# A minibinder for a bacterial GNAT family N-acetyltransferase

The surface under study on this bacterial GNAT family N-acetyltransferase runs from a loop near the N-terminus, past a histidine-bearing turn, to a helix and the loop leading into it.

Target: MKAQPIHTIRLILIPFTLEITKTLMAGDTSILQQLGLQLTPYWPDQEAIDTFPKIIHNLEKVPEPNGFESYMVVHRHSMTVIGDAGFKGLPNTEGEVDLGYAIITQAQKNGYGLEVAQGLVNWAFQQTNVKAVTARCLLANVASARVLERLGMQQVSSDAELIRWKLPKPVTQATIK

Starting binder, 63 residues: MTKEEYKEKLFDLFEEAAGKYYDGYISPEELAKELIEAVEEIISDEEEYEEYLKYVEEFMENL

Predicted complex (target, then binder):
């Protein structure tokens, strides 16, 4: 299976590749223009740069992106990257996929976090081996917790630093697709 | 109006409606109505009109 862009009403989620991610990590943003994207001074931000090694690691495990990796979050109208989002790999033995996203500070408070997370969940529940989406957020990160709550996720555990969340796939929707 | 100008207006309307929905101010039904009305008001080319309506319908089906 080859990763495809995921569309929401305002966003395009464009899969990272090894080439894109390694080029960006080396500080060369001209690859974004080759993809038809507009440059801004706001992305890649430090959060994105810190995430690139993890994205590369996950992409190195597969011959090409399969959809269960990371995406650039592109604002459709401006064609600018406003964040990154995606999964931490293929479903585990329980059929769970671990969701993450980050929106740049300049784009926050527009509902983009919930919109991208919803788009990823909808995509994930269309996949044969996915039974649930999980997520984690820092205890102190109230904004992320609100997004996960509004997504319909339930807290399933916590430790000293993190809250863990789970959204089971709806049974009736799973049998239709 | 140029293609770029009405696309800009269309996506401004989409931005406003989606923002209200994801902030919890309007229902999914109200969102669908606002998105469809935006396409009907802004898009005059028949082929583009059908493409945007299909896009909105597919989004709403997965909501």
């Amino acid at each position: 299976m080859k990763a495809q862009p995921i569309h929401t009403i305002r966003l395009i989620l464009i899969p990272f590749t090894l080439e894109i991610t390694k080029t960006l990590m080396a500080g060369d943003t001209s690859i974004l223009q080759q993809l038809g994207l507009q440059l801004t001074p706001y992305w890649p931000d430090q959060e994105a740069i810190d995430t690139f090694p993890k994205i590369i690691h996950n992409l190195e495990k597969v011959p090409e992106p399969n959809g269960f990796e990371s995406y650039m979050v592109v604002h459709r109208h401006s064609m600018t990257v406003i964040g990154d989002a995606g999964f931490k790999g293929l479903p585990n033995t329980e059929g769970e996929v671990d969701l993450g996203y980050a929106i740049i500070t300049q784009a926050q408070k527009n509902g983009y976090g919930l919109e991208v997370a919803q788009g990823l969940v909808n995509w994930a529940f269309q996949q044969t081996n996915v039974k649930a989406v999980t997520a984690r957020c820092l205890l102190a990160n109230v904004a992320s917790a609100r997004v996960l709550e509004r997504l319909g996720m339930q807290q399933v555990s916590s430790d000293a630093e993190l809250i863990r969340w789970k959204l089971p796939k709806p049974v009736t929707q799973a049998t239709i697709k | 109006m140029t293609k770029e100008e009405y696309k800009e207006k269309l996506f401004d309307l989409f931005e406003e409606a989606a923002g209200k929905y994801y902030d919890g101010y309007i229902s999914p039904e109200e969102l669908a109505k606002e998105l469809i009305e935006a396409v009907e008001e802004i898009i005059s080319d028949e082929e583009e009109y059908e493409e945007y309506l299909k896009y909105v319908e597919e989004f709403m089906e997965n909501l």

All structures and binding outcomes here come from computation, not measurement. Substitutions are always in the binder, and each mutant is built from and compared with the incumbent, the best design so far. The starting binder cannot be placed on the target with confidence.

## The first helix and its neighbors

Q: What do E8->K and F11->L do in helix 1?

A: Predicted binding is essentially unchanged. Neither design has a reliable placement, so the start remains the incumbent.

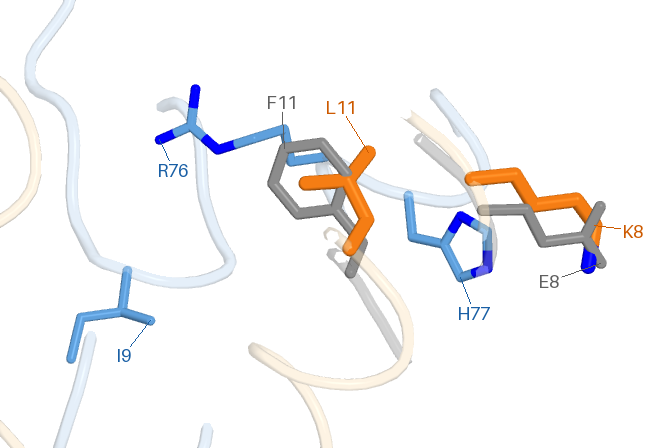
F11->L and E8->K near target I9, R76 and H77, with old side chains gray, new ones orange and target residues blue. The close-ups each come from a single predicted structure, whose polar contacts are dashed; the text counts only contacts that most of the models share.

Q: How do F14->Q and E15->Y in helix 1 fare with N62->W in helix 3?

A: They are predicted to impair binding and are dropped. The placement stays uncertain, so contacts cannot say why.

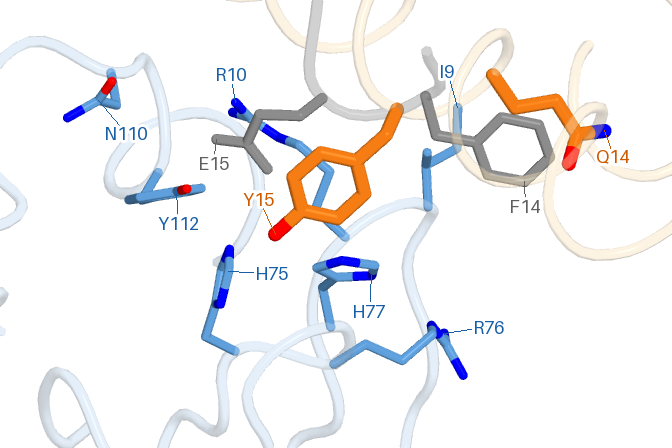
E15->Y and F14->Q near target I9, R10, H75 and Y112.

Q: What about F14->W and A18->G, with Y25->E in the following loop?

A: This is a predicted gain, and the mutant becomes the incumbent. A defined interface appears: binder W14 rests against target I9, binder G18 grazes target R10, and binder E25 has no lasting contact. The larger ring may cover I9 while glycine allows a close approach, though neither is tested alone.

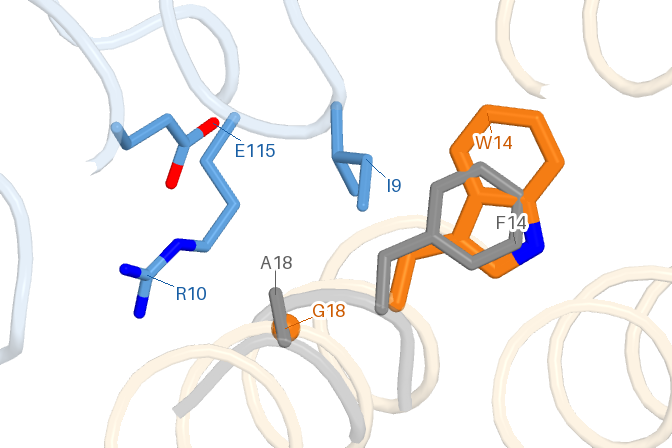
F14->W and A18->G beside target I9, R10 and E115.

Q: What follows from E15->L with F59->Y in helix 3?

A: A large predicted loss follows, so both are discarded. Binder E15 had a salt bridge to target R10 and hydrogen bonds to target H75 and Y112, while binder F59 lay against target T8 and I9. The mutant has no dependable placement, plausibly because leucine cannot make those polar bonds.

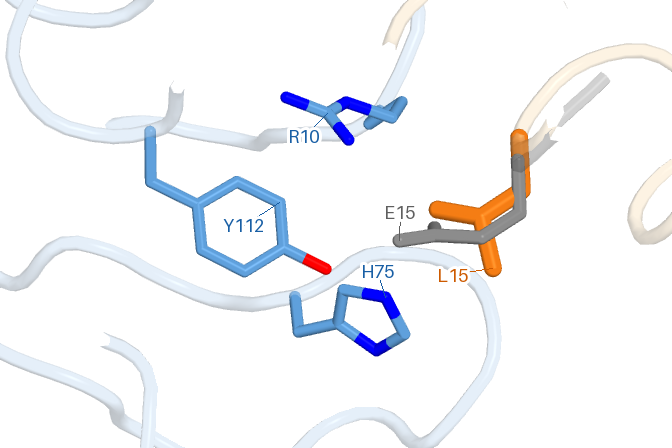
E15->L beside target R10, H75 and Y112.

Q: What happens when E8->K is paired with D23->Q?

A: The pair is predicted to boost binding and is kept. Binder E8 only brushed target H77, whereas K8 settles against it. Binder D23 skimmed target R150, whereas Q23 leans on target N110. Both new side chains are longer, which may help them reach the surface.

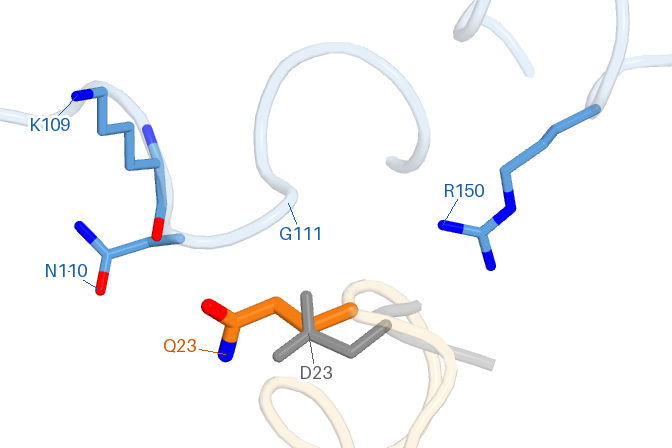
D23->Q near target K109, N110, G111 and R150.

## Around the target's R10, H77 and helix

Q: How does the design respond to D12->L and G18->D?

A: Predicted binding falls sharply, and the incumbent stands. No trustworthy placement remains. Leucine cannot reproduce binder D12's hydrogen bond to target H77, and aspartate may crowd the spot where binder G18 approaches target R10.

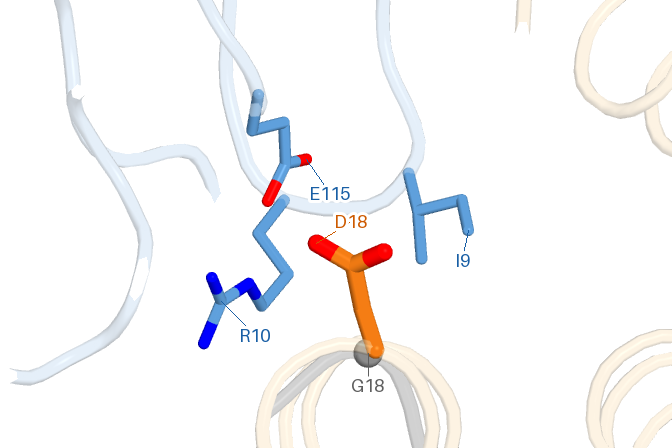
G18->D, overlaid on the incumbent's pose, near target I9, R10 and E115.

Q: What is the effect of Y21->G, G24->L and N62->I?

A: They are predicted to impair binding severely and are rejected. Binder Y21 and N62 had backbone-mediated hydrogen bonds with target R150 and N122, respectively, and binder G24 grazed R150. The placement is now uncertain, perhaps because moving glycine from the loop into the helix unsettles the binder's shape.

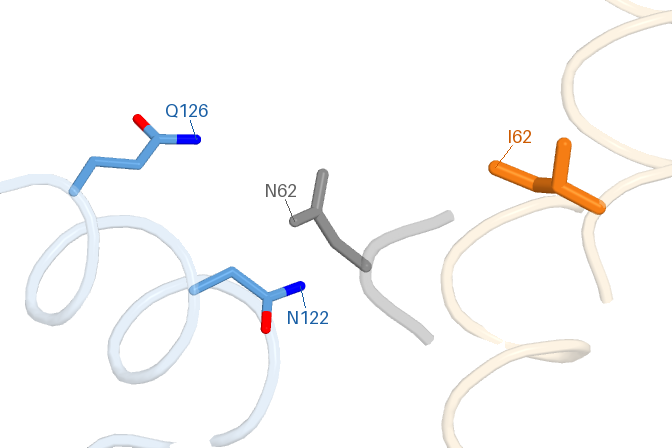
N62->I, overlaid on the incumbent's pose, near target N122 and Q126.

Q: What does F11->L do alongside E15->D?

A: The mutant is predicted to improve binding and takes over as incumbent. Binder F11 touched target R76, while L11 touches target H77. Binder D15 still lies against target R10 and hydrogen-bonds to target H75, but the salt bridge and the bond to target Y112 go. Binder W14 also leaves target I9, and binder Y55 loses its bond to the backbone of target T8. These contacts do not explain the gain.

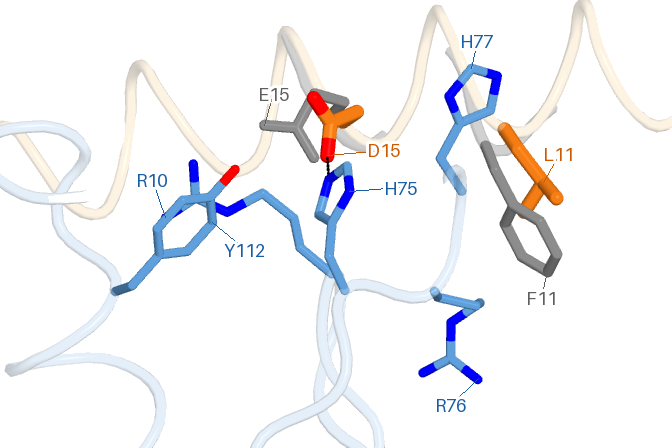
E15->D and F11->L among target R10, H75, R76, H77 and Y112.

Q: How does G19->L fare with L35->F in helix 2?

A: The result is a large predicted loss, and neither is kept. Binder G19 had skimmed target R10 and N110, and binder L35 had rested on target I9. The mutant cannot be placed reliably. Phenylalanine may be too bulky beside I9, or leucine may suit the polar patch poorly.

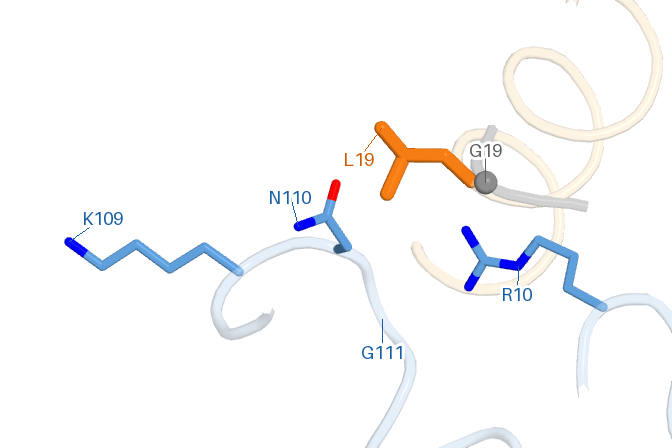
G19->L near target R10, K109, N110 and G111.

Q: What comes of D15->M, Y21->L and E57->V?

A: They are predicted to diminish binding greatly, so the incumbent stays. The placement becomes unclear. Binder Y21 only brushed target R150, and binder E57 had no stable contact. A likelier cause is that methionine cannot replace binder D15's hydrogen bond to target H75.

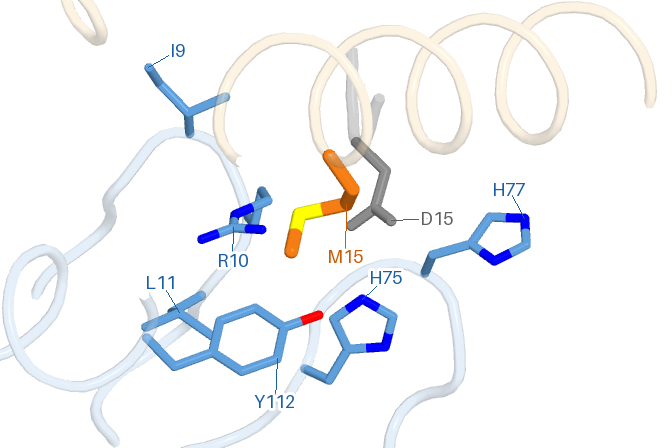
D15->M, overlaid on the incumbent's pose, near target R10, H75 and Y112.

## The target's N-terminal loop and N110

Q: What happens with Y21->T and F59->W?

A: Predicted binding drops steeply, and both are set aside. Binder Y21's light touch on target R150 and binder F59's fit against target T8 and I9 give way to an uncertain placement. Tryptophan may be too large there, and threonine favors helices less than tyrosine does.

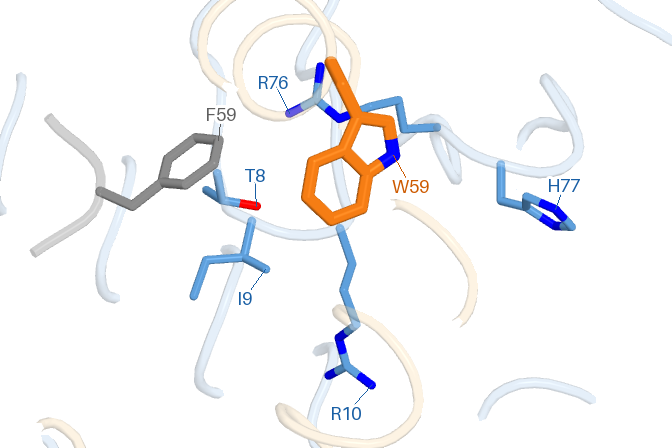
F59->W, overlaid on the incumbent's pose, near target T8, I9 and R10.

Q: How do D12->Y, G19->D and Y22->R fare in helix 1?

A: They bring a large predicted loss and are not retained. Binder D12 had hydrogen-bonded to target H77, and binder G19 had grazed target R10 and N110. Binder Y22 had covered target G111, L114 and E115, with a backbone-mediated bond to target R150. No firm placement survives, possibly because arginine replaces a broad ring and brings positive charge near R150.

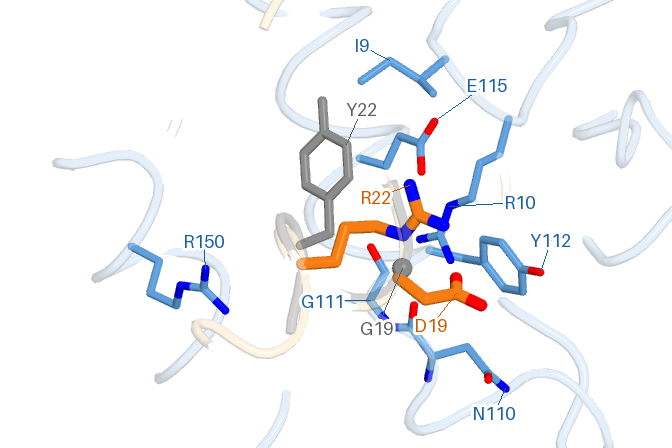
Y22->R and G19->D, overlaid on the incumbent's pose, near target R10, N110, G111, E115 and R150.

Q: What do G18->Q, Q23->Y and N62->Q do together?

A: This set is predicted to impair binding heavily and is discarded. Binder G18 had brushed target I9 and R10, binder Q23 had leaned on target N110, and binder N62 had bonded with target N122. The mutant has no clear placement. Like the aspartate result, this suggests little room at binder position 18, although all three side chains grow.

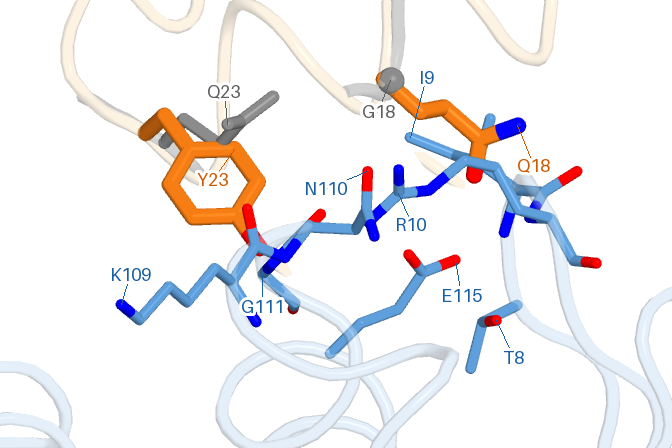
Q23->Y and G18->Q, overlaid on the incumbent's pose, near target I9, R10, K109 and N110.

Q: What about F59->Y with L63->F at the binder's C-terminus?

A: They are predicted to diminish binding, and the incumbent holds. Binder Y59 still meets target T8 and I9, so tyrosine here need not abolish the placement. However, binder F63 loses leucine's light contact with target Q118 and N122. Binder L31 also leaves target I9, and binder N62 loses its bond with N122, suggesting that the added bulk shifts the fit.

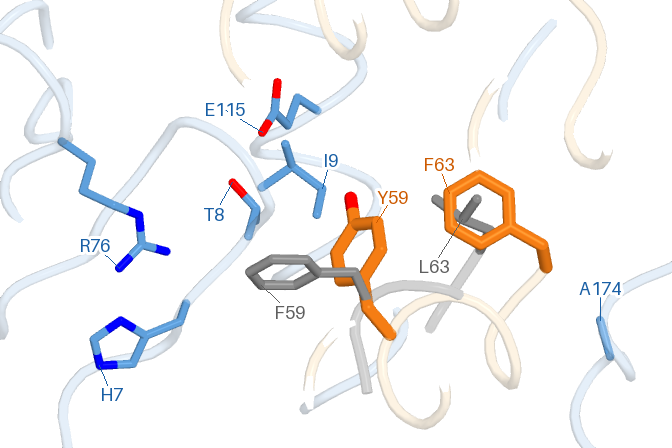
F59->Y and L63->F near target H7, T8, I9 and E115.

Q: How does G19->Y fare with I42->V in helix 2 and E58->S in helix 3?

A: The trio is predicted to boost binding and is carried forward. Binder Y19 lies against target N110, which glycine only skimmed. Binder Q23 trades its N110 contact for a hydrogen bond to the backbone of target K109. Binder positions 42 and 58 have no steady contact before or after. Position 19 evidently has room, and a flat ring may suit N110's amide better than leucine or aspartate, though each came with other substitutions.

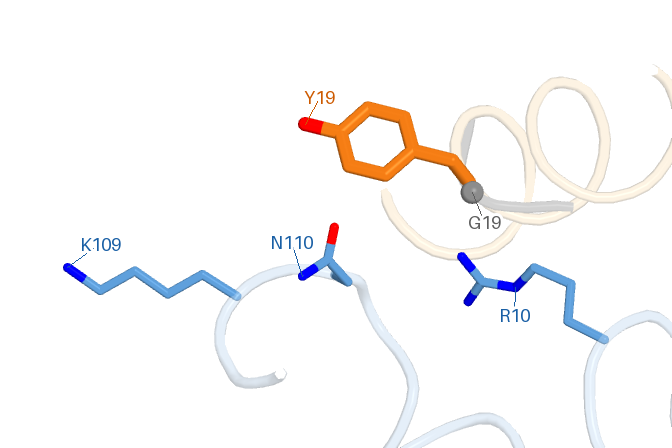
G19->Y beside target R10, K109 and N110.

## The edge by the target's R76 and H77, and I9

Q: What results from Y6->R and K7->R early in helix 1?

A: A predicted gain results, making this mutant the incumbent. Binder position 6 stays off the target, binder R7 newly grazes target R76 and M79, and binder K8 no longer nestles against target H77. These small shifts leave the gain unexplained.

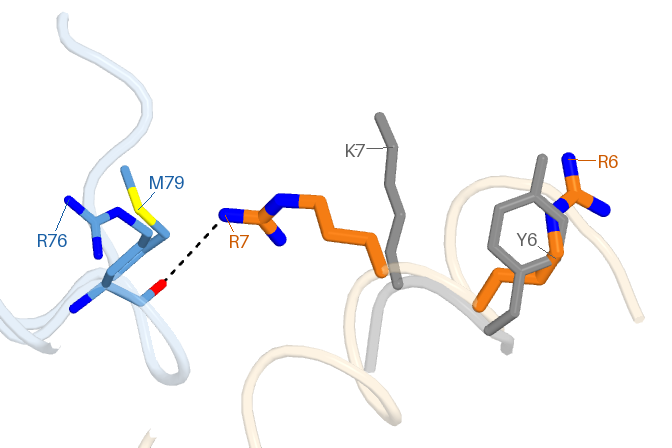
K7->R and Y6->R near target R76 and M79.

Q: What is the effect of D12->N with L31->M in helix 2?

A: The pair is predicted to impair binding and is dropped. Binder N12 rests against target H77, which D12 by now only brushes, and binder M31 meets target I9 as leucine did. The contacts offer no clear cause, though losing a negative charge on this basic surface could matter.

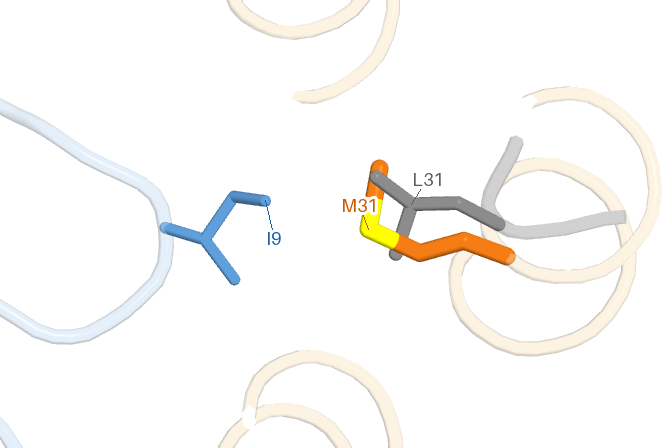
L31->M beside target I9.

## What the target wants

The best design is the mutant that added Y6->R and K7->R. It has a confidently modelled interface and is predicted to bind far better than the start.

Final binder: MTKEERRKKLLDLWDEAGYKYYQGEISPEELAKELIEAVEEVISDEEEYEEYLKYVESFMENL

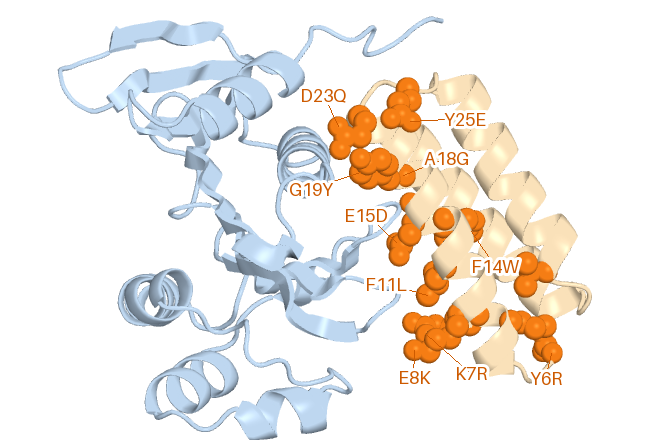
The final complex, with the target pale blue, the binder pale orange and side chains that differ from the start as orange spheres.

No substitution is tested alone, so these preferences are inferences. The predictions favor nonpolar and aromatic cover for the target's N-terminal loop: binder L31 on I9, Y55 on H7, and F59 across H7, T8 and I9. They favor an acid at binder position 15, against target R10 and bonded to H75. Nearby, binder L11 meets target R76 and H77, and binder K8 makes a backbone-mediated bond with H77.

Tyrosines suit the neighboring patch, with binder Y19 on target N110 and binder Y22 over target G111, L114 and E115, also bonding with Q118 and R150. Amide-bearing residues hold the edges, binder Q23 at target K109 and binder N62 at target N122.

The predictions favor keeping binder G18, D12 and Y21. They disfavor combinations that put a nonpolar or aromatic side chain at binder position 15, replace binder Y22 with arginine, or add bulk at binder positions 18, 35, 59, 62 or 63.